# Side-chain replacements in a minibinder against a transcobalamin-like domain

A protein surface that mixes aromatic rings, small polar groups and charges poses a chemical problem: a binder must cover the nonpolar parts without stripping water from polar groups that it cannot pair. Such a surface, made of strands and loops, was examined on a transcobalamin-like C-terminal domain-containing protein from Pirellulaceae. No experiments were used; all structures and binding effects were computational predictions.

Target sequence: MRQTNTTAGIVLSALLLIGCGTEKVSTTETSQSGATGTVTIEIIPSDGEPLSDSIENVADGATLETVMSQVDVARVTLRGSDTTAFVESIDGLGTTSGQGWTFKVDGEYANQGIGQTQLHPPTTVTWTYGTFE

Starting minibinder, 77 residues: GFKEVIKLLKKMEKVRNDKKKSVKIFKKIRKKIPKLKKEELKEILKKLEELMKHPENFSQARVYYLILKVEKLIKKQ

Here is the predicted structure of the unmutated complex.
Amino acid sequence: MRQTNTTAGIVLSALLLIGCGTEKVSTTETSQSGATGTVTIEIIPSDGEPLSDSIENVADGATLETVMSQVDVARVTLRGSDTTAFVESIDGLGTTSGQGWTFKVDGEYANQGIGQTQLHPPTTVTWTYGTFE
Amino acid sequence: GFKEVIKLLKKMEKVRNDKKKSVKIFKKIRKKIPKLKKEELKEILKKLEELMKHPENFSQARVYYLILKVEKLIKKQ
């Protein structure tokens, strides 16, 4: 079986040596993804039993878009990317003239798309299929 | 017409925190779009695709539905 990664262990970043011209050091140093945790995805259709999935080892600050691409308990169809990312359907329940999916993070509406919603595990994201108000 | 739909889209964006008003405007847009000509529909599609980039201003589900509706209408003309 092949290893998954061959480029591990080269932590000597040449970026530090170039830094004579960069006073603005990025704080995105490789403090590694030590802050990881579980994101629980709850899916509540209008009819039928709720589903739940647990996505483990999610980095702090990961977007909901990334997490939703890893959901296995249901067939999630994504459209767009980043600022336009959108969950079009889950298990064949899609966007209609009066119905679609909305989500809450830890019980609160985010008022942001999934590509801009950053998660801080442990957290629960709840999807509900319902009417447009 | 076309200019009315543009005005309604701008108004829908501005009232996003008022559910009743945003739903009313959405329904008005939905009724007017089938009456537009193909070139007008193409312009509306560009506007709607831009609105998808700003989920903080309105419901992506409503905008996405309008995109689907406009695309179907363009195909039929």

Each trial was compared with the reference, the best design up to that point. The first reference was the starting design, which could not be placed reliably on the target.

## Trial 1: N57Q/Y64A

N57Q/Y64A tightened the predicted grip and became the reference. A defined complex emerged, with binder helix 4 carrying Q57 against target T102, F103 and Y109, and A64 against target F86. Q57 also hydrogen-bonded to the target F103 backbone. The longer amide, the removal of a bulky ring, or both may have let the helix settle.

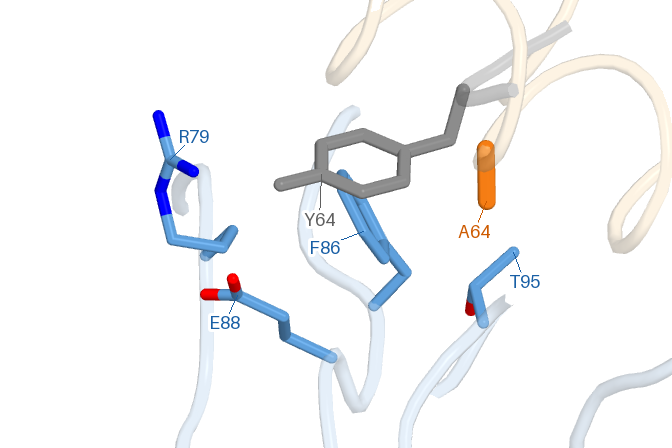
Y64A near target R79, F86, E88 and T95, with the old side chain gray, the new one orange and target residues blue. Dashes in these pictures mark polar contacts in a single prediction; the description keeps to bonds found in a majority of the models.

## Trial 2: M52Y/Q57L/Q60E

The M52Y/Q57L/Q60E variant was modelled as a far weaker binder and was discarded. No dependable binding arrangement remained. Leucine cannot make the side-chain hydrogen bond of Q57, and tyrosine may have been too bulky where M52, in helix 3, had met target T84 and F86.

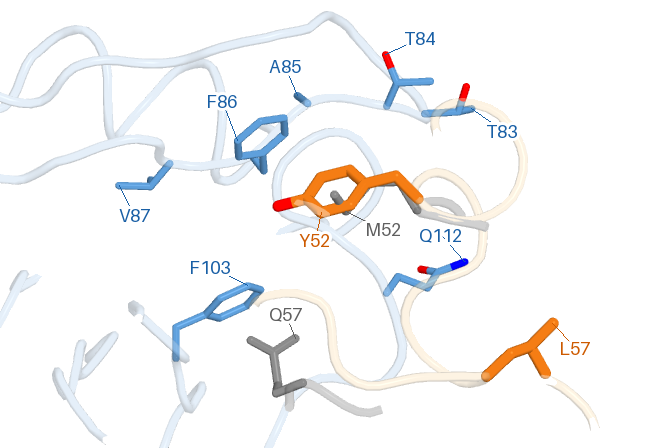
M52Y/Q57L laid onto the reference pose, near target T84, F86 and F103.

## Trial 3: E49I/I67V/L68F

When introduced, E49I/I67V/L68F severely impaired predicted binding and was not kept. The binder's position became uncertain. Previously, E49 had touched target T84, while I67 and L68 in helix 4 shared target F86. Shortening one of that pair and enlarging the other could have spoiled the fit.

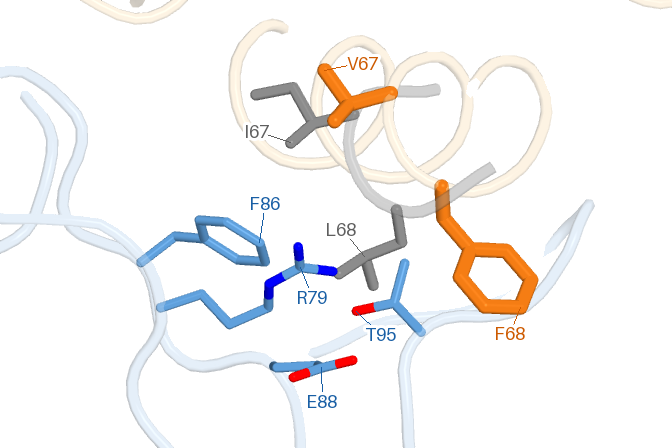
I67V/L68F with target R79, F86, E88 and T95.

## Trial 4: M52I/A61L

The prediction for M52I/A61L was, in a word, better, and both replacements were carried forward. I52 retained methionine's contacts with target T84 and F86. In helix 4, A61 had reached only target F132, whereas L61 also met target G100, W101 and T102. Fuller packing there may have outweighed contacts lost by binder Q57 and Y65.

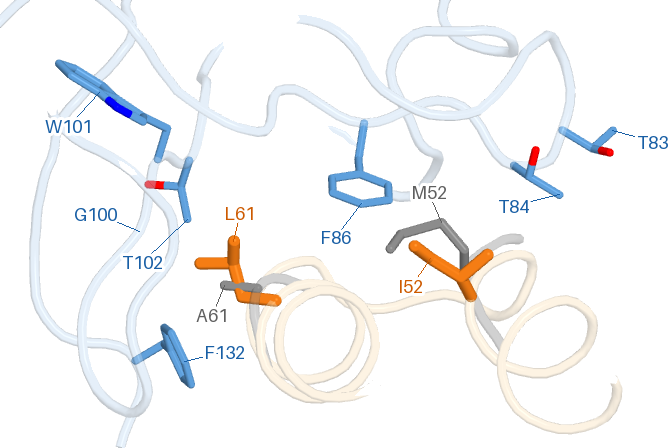
M52I/A61L with target T84, F86, G100, W101, T102 and F132.

## Trial 5: Q57N/L68K

Relative to the reference, Q57N/L68K greatly reduced predicted binding and was rejected. The complex was no longer well defined. Asparagine may have been too short to reach the target F103 backbone, while lysine put a charge where L68 had rested against target R79, F86, E88 and T95.

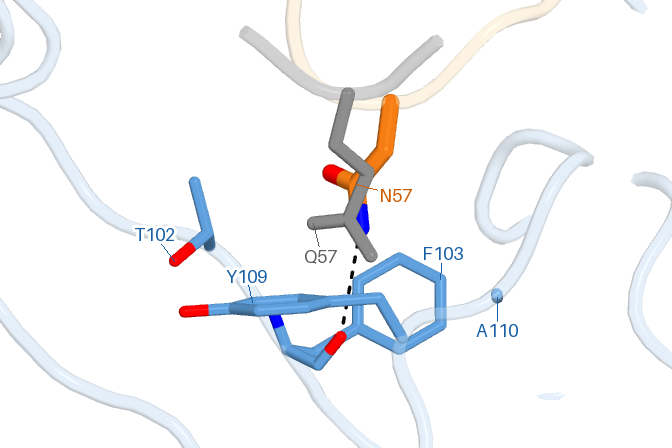
Q57N with target T102, F103, Y109 and A110.

## Trial 6: F26L/K27Y/A64H

F26L/K27Y/A64H sharply loosened the computed grip, and the reference stood. Binder helix 2 lost the contact of F26 with target F132 and the salt bridge from K27 to target E133. H64 gained a hydrogen bond to target T95, but its larger side chain may have shifted the binder.

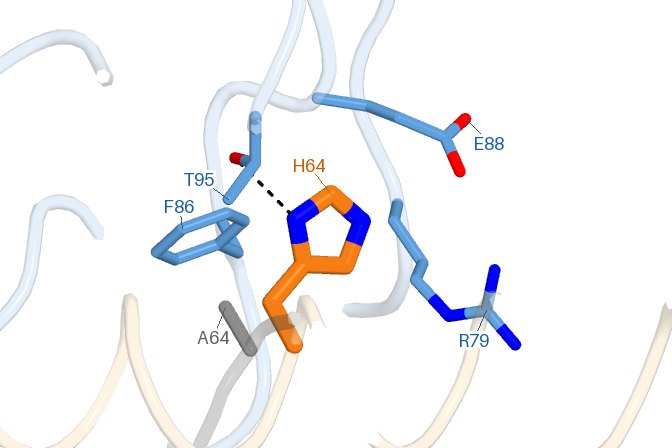
A64H with target R79, F86, E88 and T95.

## Trial 7: A64L/Y65W

Modelled with the target, A64L/Y65W appeared a much weaker binder and was dropped. L64 added a contact with target T95, and W65 exchanged target T96 and S97 for T95 and F132. Binder K27 lost its salt bridge and R30 left target S97, suggesting that extra bulk on helix 4 disturbed helix 2.

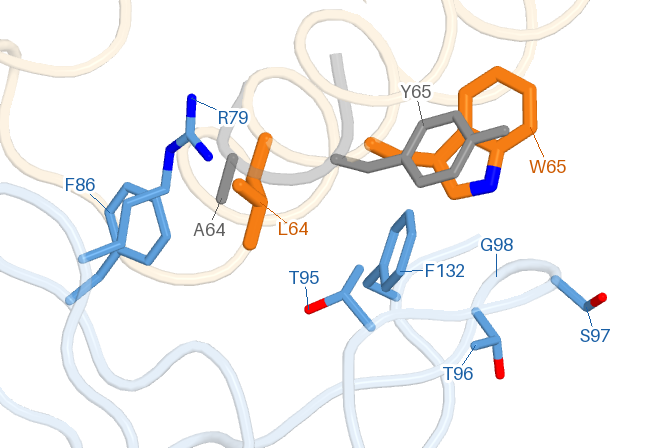
A64L/Y65W with target F86, T95, T96, S97 and F132.

## Trial 8: F58Y/Q60M/L68Y

Introducing F58Y/Q60M/L68Y into helix 4 strongly impaired predicted binding, so the reference was retained. M60 settled against target G113, but Y58 lost target Y109, and Y68 only grazed target R79 and E88. A rigid ring seemed unable to reproduce the packing of L68.

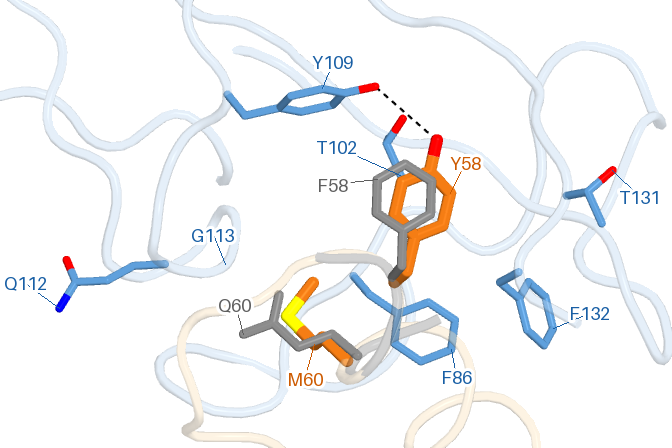
F58Y/Q60M with target T102, Y109, G113 and F132.

## Trial 9: V23R/E49K/Q60G

The computed verdict on V23R/E49K/Q60G was favorable, and it became the reference. In helix 2, R23 formed a salt bridge with target E133, which valine had merely touched, although K27 lost its own bridge. K49 remained marginal at target T84, and G60 made no lasting contact. This exchange of charge partners did not clearly explain the gain.

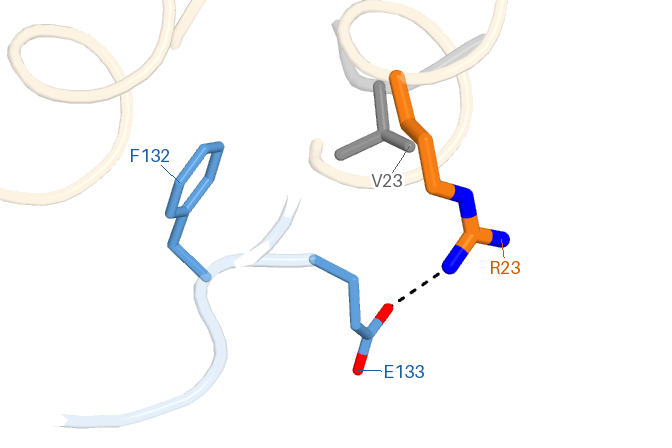
V23R with target F132 and E133.

## Trial 10: K32E/R62K

K32E/R62K did essentially nothing to predicted binding and was not adopted. Binder position 32, in helix 2, had no persistent target contact with either charge. In helix 4, K62 lay against target F132 as arginine had, consistent with their similar aliphatic stems.

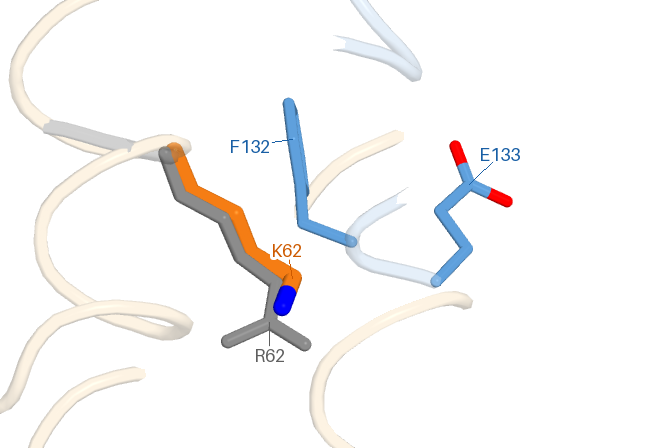
R62K with target F132 and E133.

## Trial 11: R30N/L61I

R30N/L61I loosened the predicted grip and was set aside. The shorter N30, in helix 2, no longer reached target S97. I61 kept leucine's contacts with target G100 and F132, so the visible loss was at position 30, although isoleucine's lower helix propensity could also have contributed.

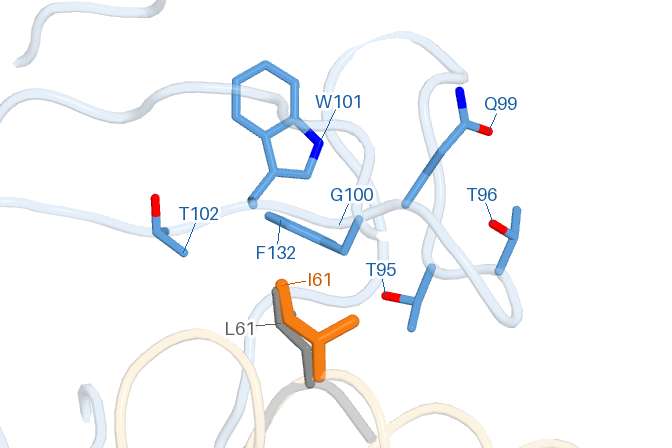
L61I with target G100, W101, T102 and F132.

## Trial 12: F26L/A64I

The modelled F26L/A64I variant seemed a far weaker binder and was discarded. It could not be positioned with confidence. F26 had touched target S97, and A64 target F86; a branched isoleucine may have crowded that ring, although the loss of the binder's own aromatic was an equally possible cause.

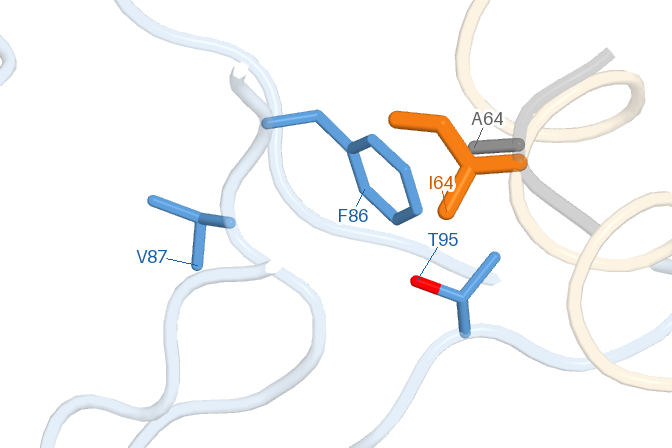
A64I laid onto the reference pose, near target F86, V87 and T95.

## Trial 13: R23V/A64Y

Restoring two starting residues through R23V/A64Y greatly impaired predicted binding, and neither was kept. V23 touched target E133 without a salt bridge, though binder R30 supplied one. Y64 hydrogen-bonded to target R79 and spread over target F86, E88 and T95. These added contacts may have come at the cost of a close-fitting helix.

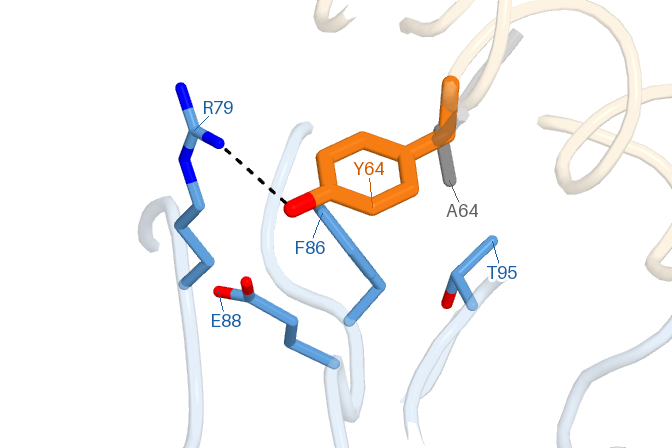
A64Y with target R79, F86, E88 and T95.

## Trial 14: K10E/P55M/R62K

In a word, K10E/P55M/R62K was computed to be better, and it became the reference. Position 10, in helix 1, still had no stable target contact. The loop residue M55, peripheral like the proline before it, skimmed target N111, and K62 stayed on target F132. Binder I52 regained target F86, but the contacts otherwise offered little explanation.

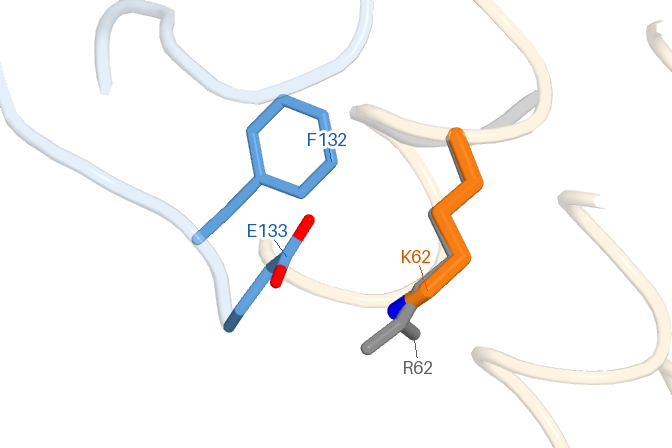
R62K beside target F132 and E133.

## Trial 15: R23Q/L68H

Compared with the reference, R23Q/L68H reduced predicted binding drastically and was rejected. No reliable complex was obtained. Glutamine removed the charge paired with target E133, and the polar histidine ring probably fitted poorly where leucine had covered target F86 and its neighbors.

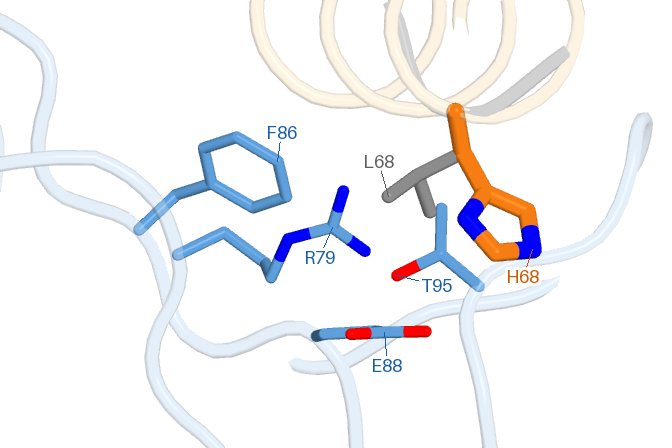
L68H laid onto the reference pose, near target R79, F86, E88 and T95.

## Trial 16: S22A/R23I/R30E

Altering helix 2 by S22A/R23I/R30E loosened the expected grip, leaving the reference in place. Position 22 made no sustained contact in either form. I23 touched target E133 but gave up the salt bridge, and E30 only brushed target S97. A new negative charge in the helix facing target E133 may also have been unfavorable.

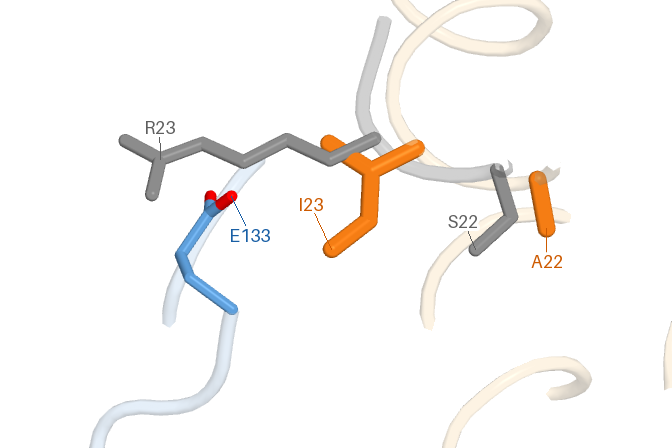
S22A/R23I with target E133.

## Trial 17: R23I/F58I/K75S

The R23I/F58I/K75S variant was modelled as about equal in binding and was not carried forward. I23 again lacked the salt bridge, I58 kept target F132 but lost target T102 and Y109, and position 75 stayed out of the interface. Neither the bridge nor the F58 ring therefore appeared essential.

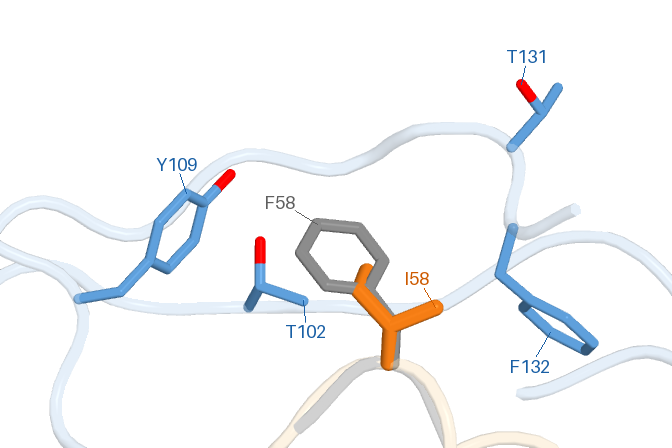
F58I with target T102, Y109, T131 and F132.

## Trial 18: F26L/Q57R

Once introduced, F26L/Q57R severely impaired predicted binding and was dropped. The binder lost its defined placement. F26 had lain against target S97 and F132, and Q57 had hydrogen-bonded to the backbone of target F103 and A110. Arginine, longer and lacking a side-chain acceptor, probably could not stand in for the amide.

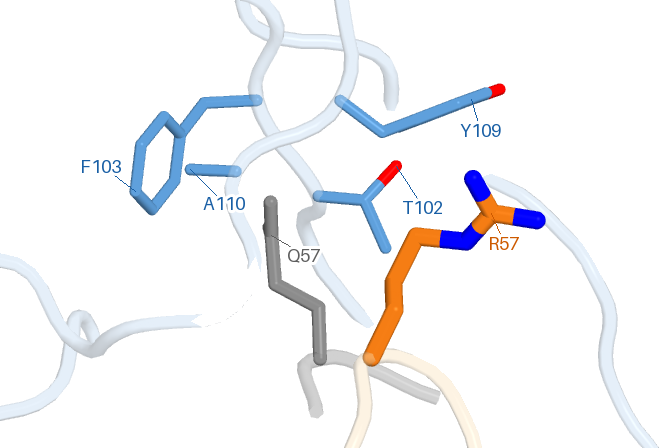
Q57R with target T102, F103, Y109 and A110.

## Trial 19: F26E/A64L/L68I

The effect of F26E/A64L/L68I was a large reduction in predicted binding, and the reference was retained. E26 lost target S97 and F132, L64 extended to target T95, and I68 no longer met target F86. Poorer coverage of both target rings was a plausible cause.

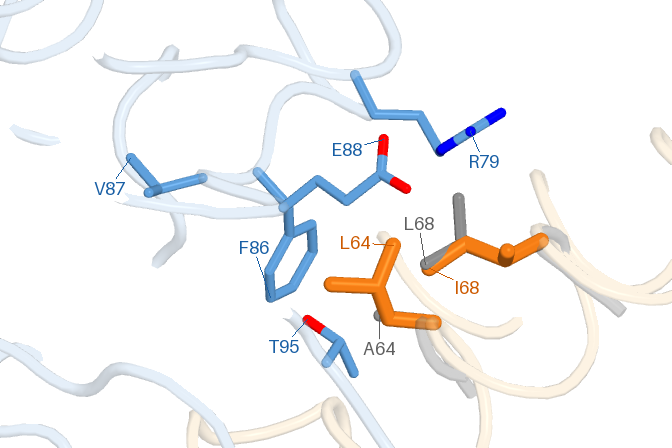
A64L/L68I with target R79, F86, E88 and T95.

## The resulting design and its interface

The best design came from trial 14 and was predicted to bind far better than the start. It carried K10E/V23R/E49K/M52I/P55M/N57Q/Q60G/A61L/R62K/Y64A.

Final sequence: GFKEVIKLLEKMEKVRNDKKKSRKIFKKIRKKIPKLKKEELKEILKKLKELIKHMEQFSGLKVAYLILKVEKLIKKQ

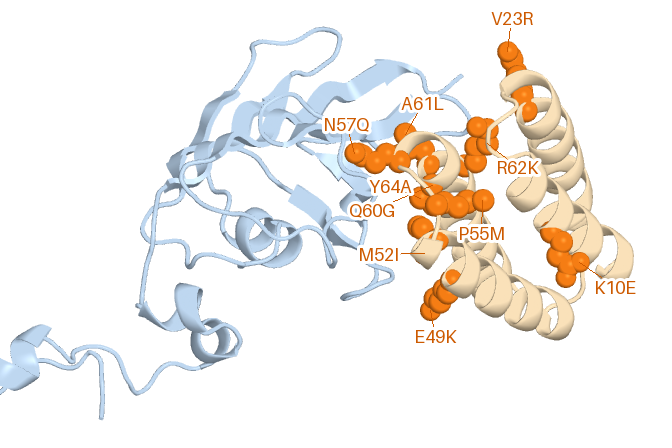
The final complex, with the target pale blue, the binder pale orange and side chains that differ from the start as orange spheres.

Because replacements always came in groups, preferences at single positions remained inferences. The predictions favored an interface carried by binder helix 4, with nonpolar side chains around two target rings. Target F86 was covered by a small A64 and aliphatic I67 and L68, joined by I52 from helix 3. Target F132 was met by binder F26, F58, L61 and K62. Glutamine was favored at binder position 57, where its amide paired with the target backbone.

Around this core, binder R30 and Y65 lay on the target loop containing S97, and binder R23 and E71 paired with target E133 and R79, respectively. Isoleucine was tolerated at binder positions 23 and 58 in one combination.

The predictions disfavored every variant that enlarged A64, replaced Q57, F26 or R30, or exchanged L68 for an aromatic, charged or β-branched residue. They favored a close-fitting helix with glutamine at 57, alanine at 64 and leucines at 61 and 68 over added bulk that merely touched more of the target.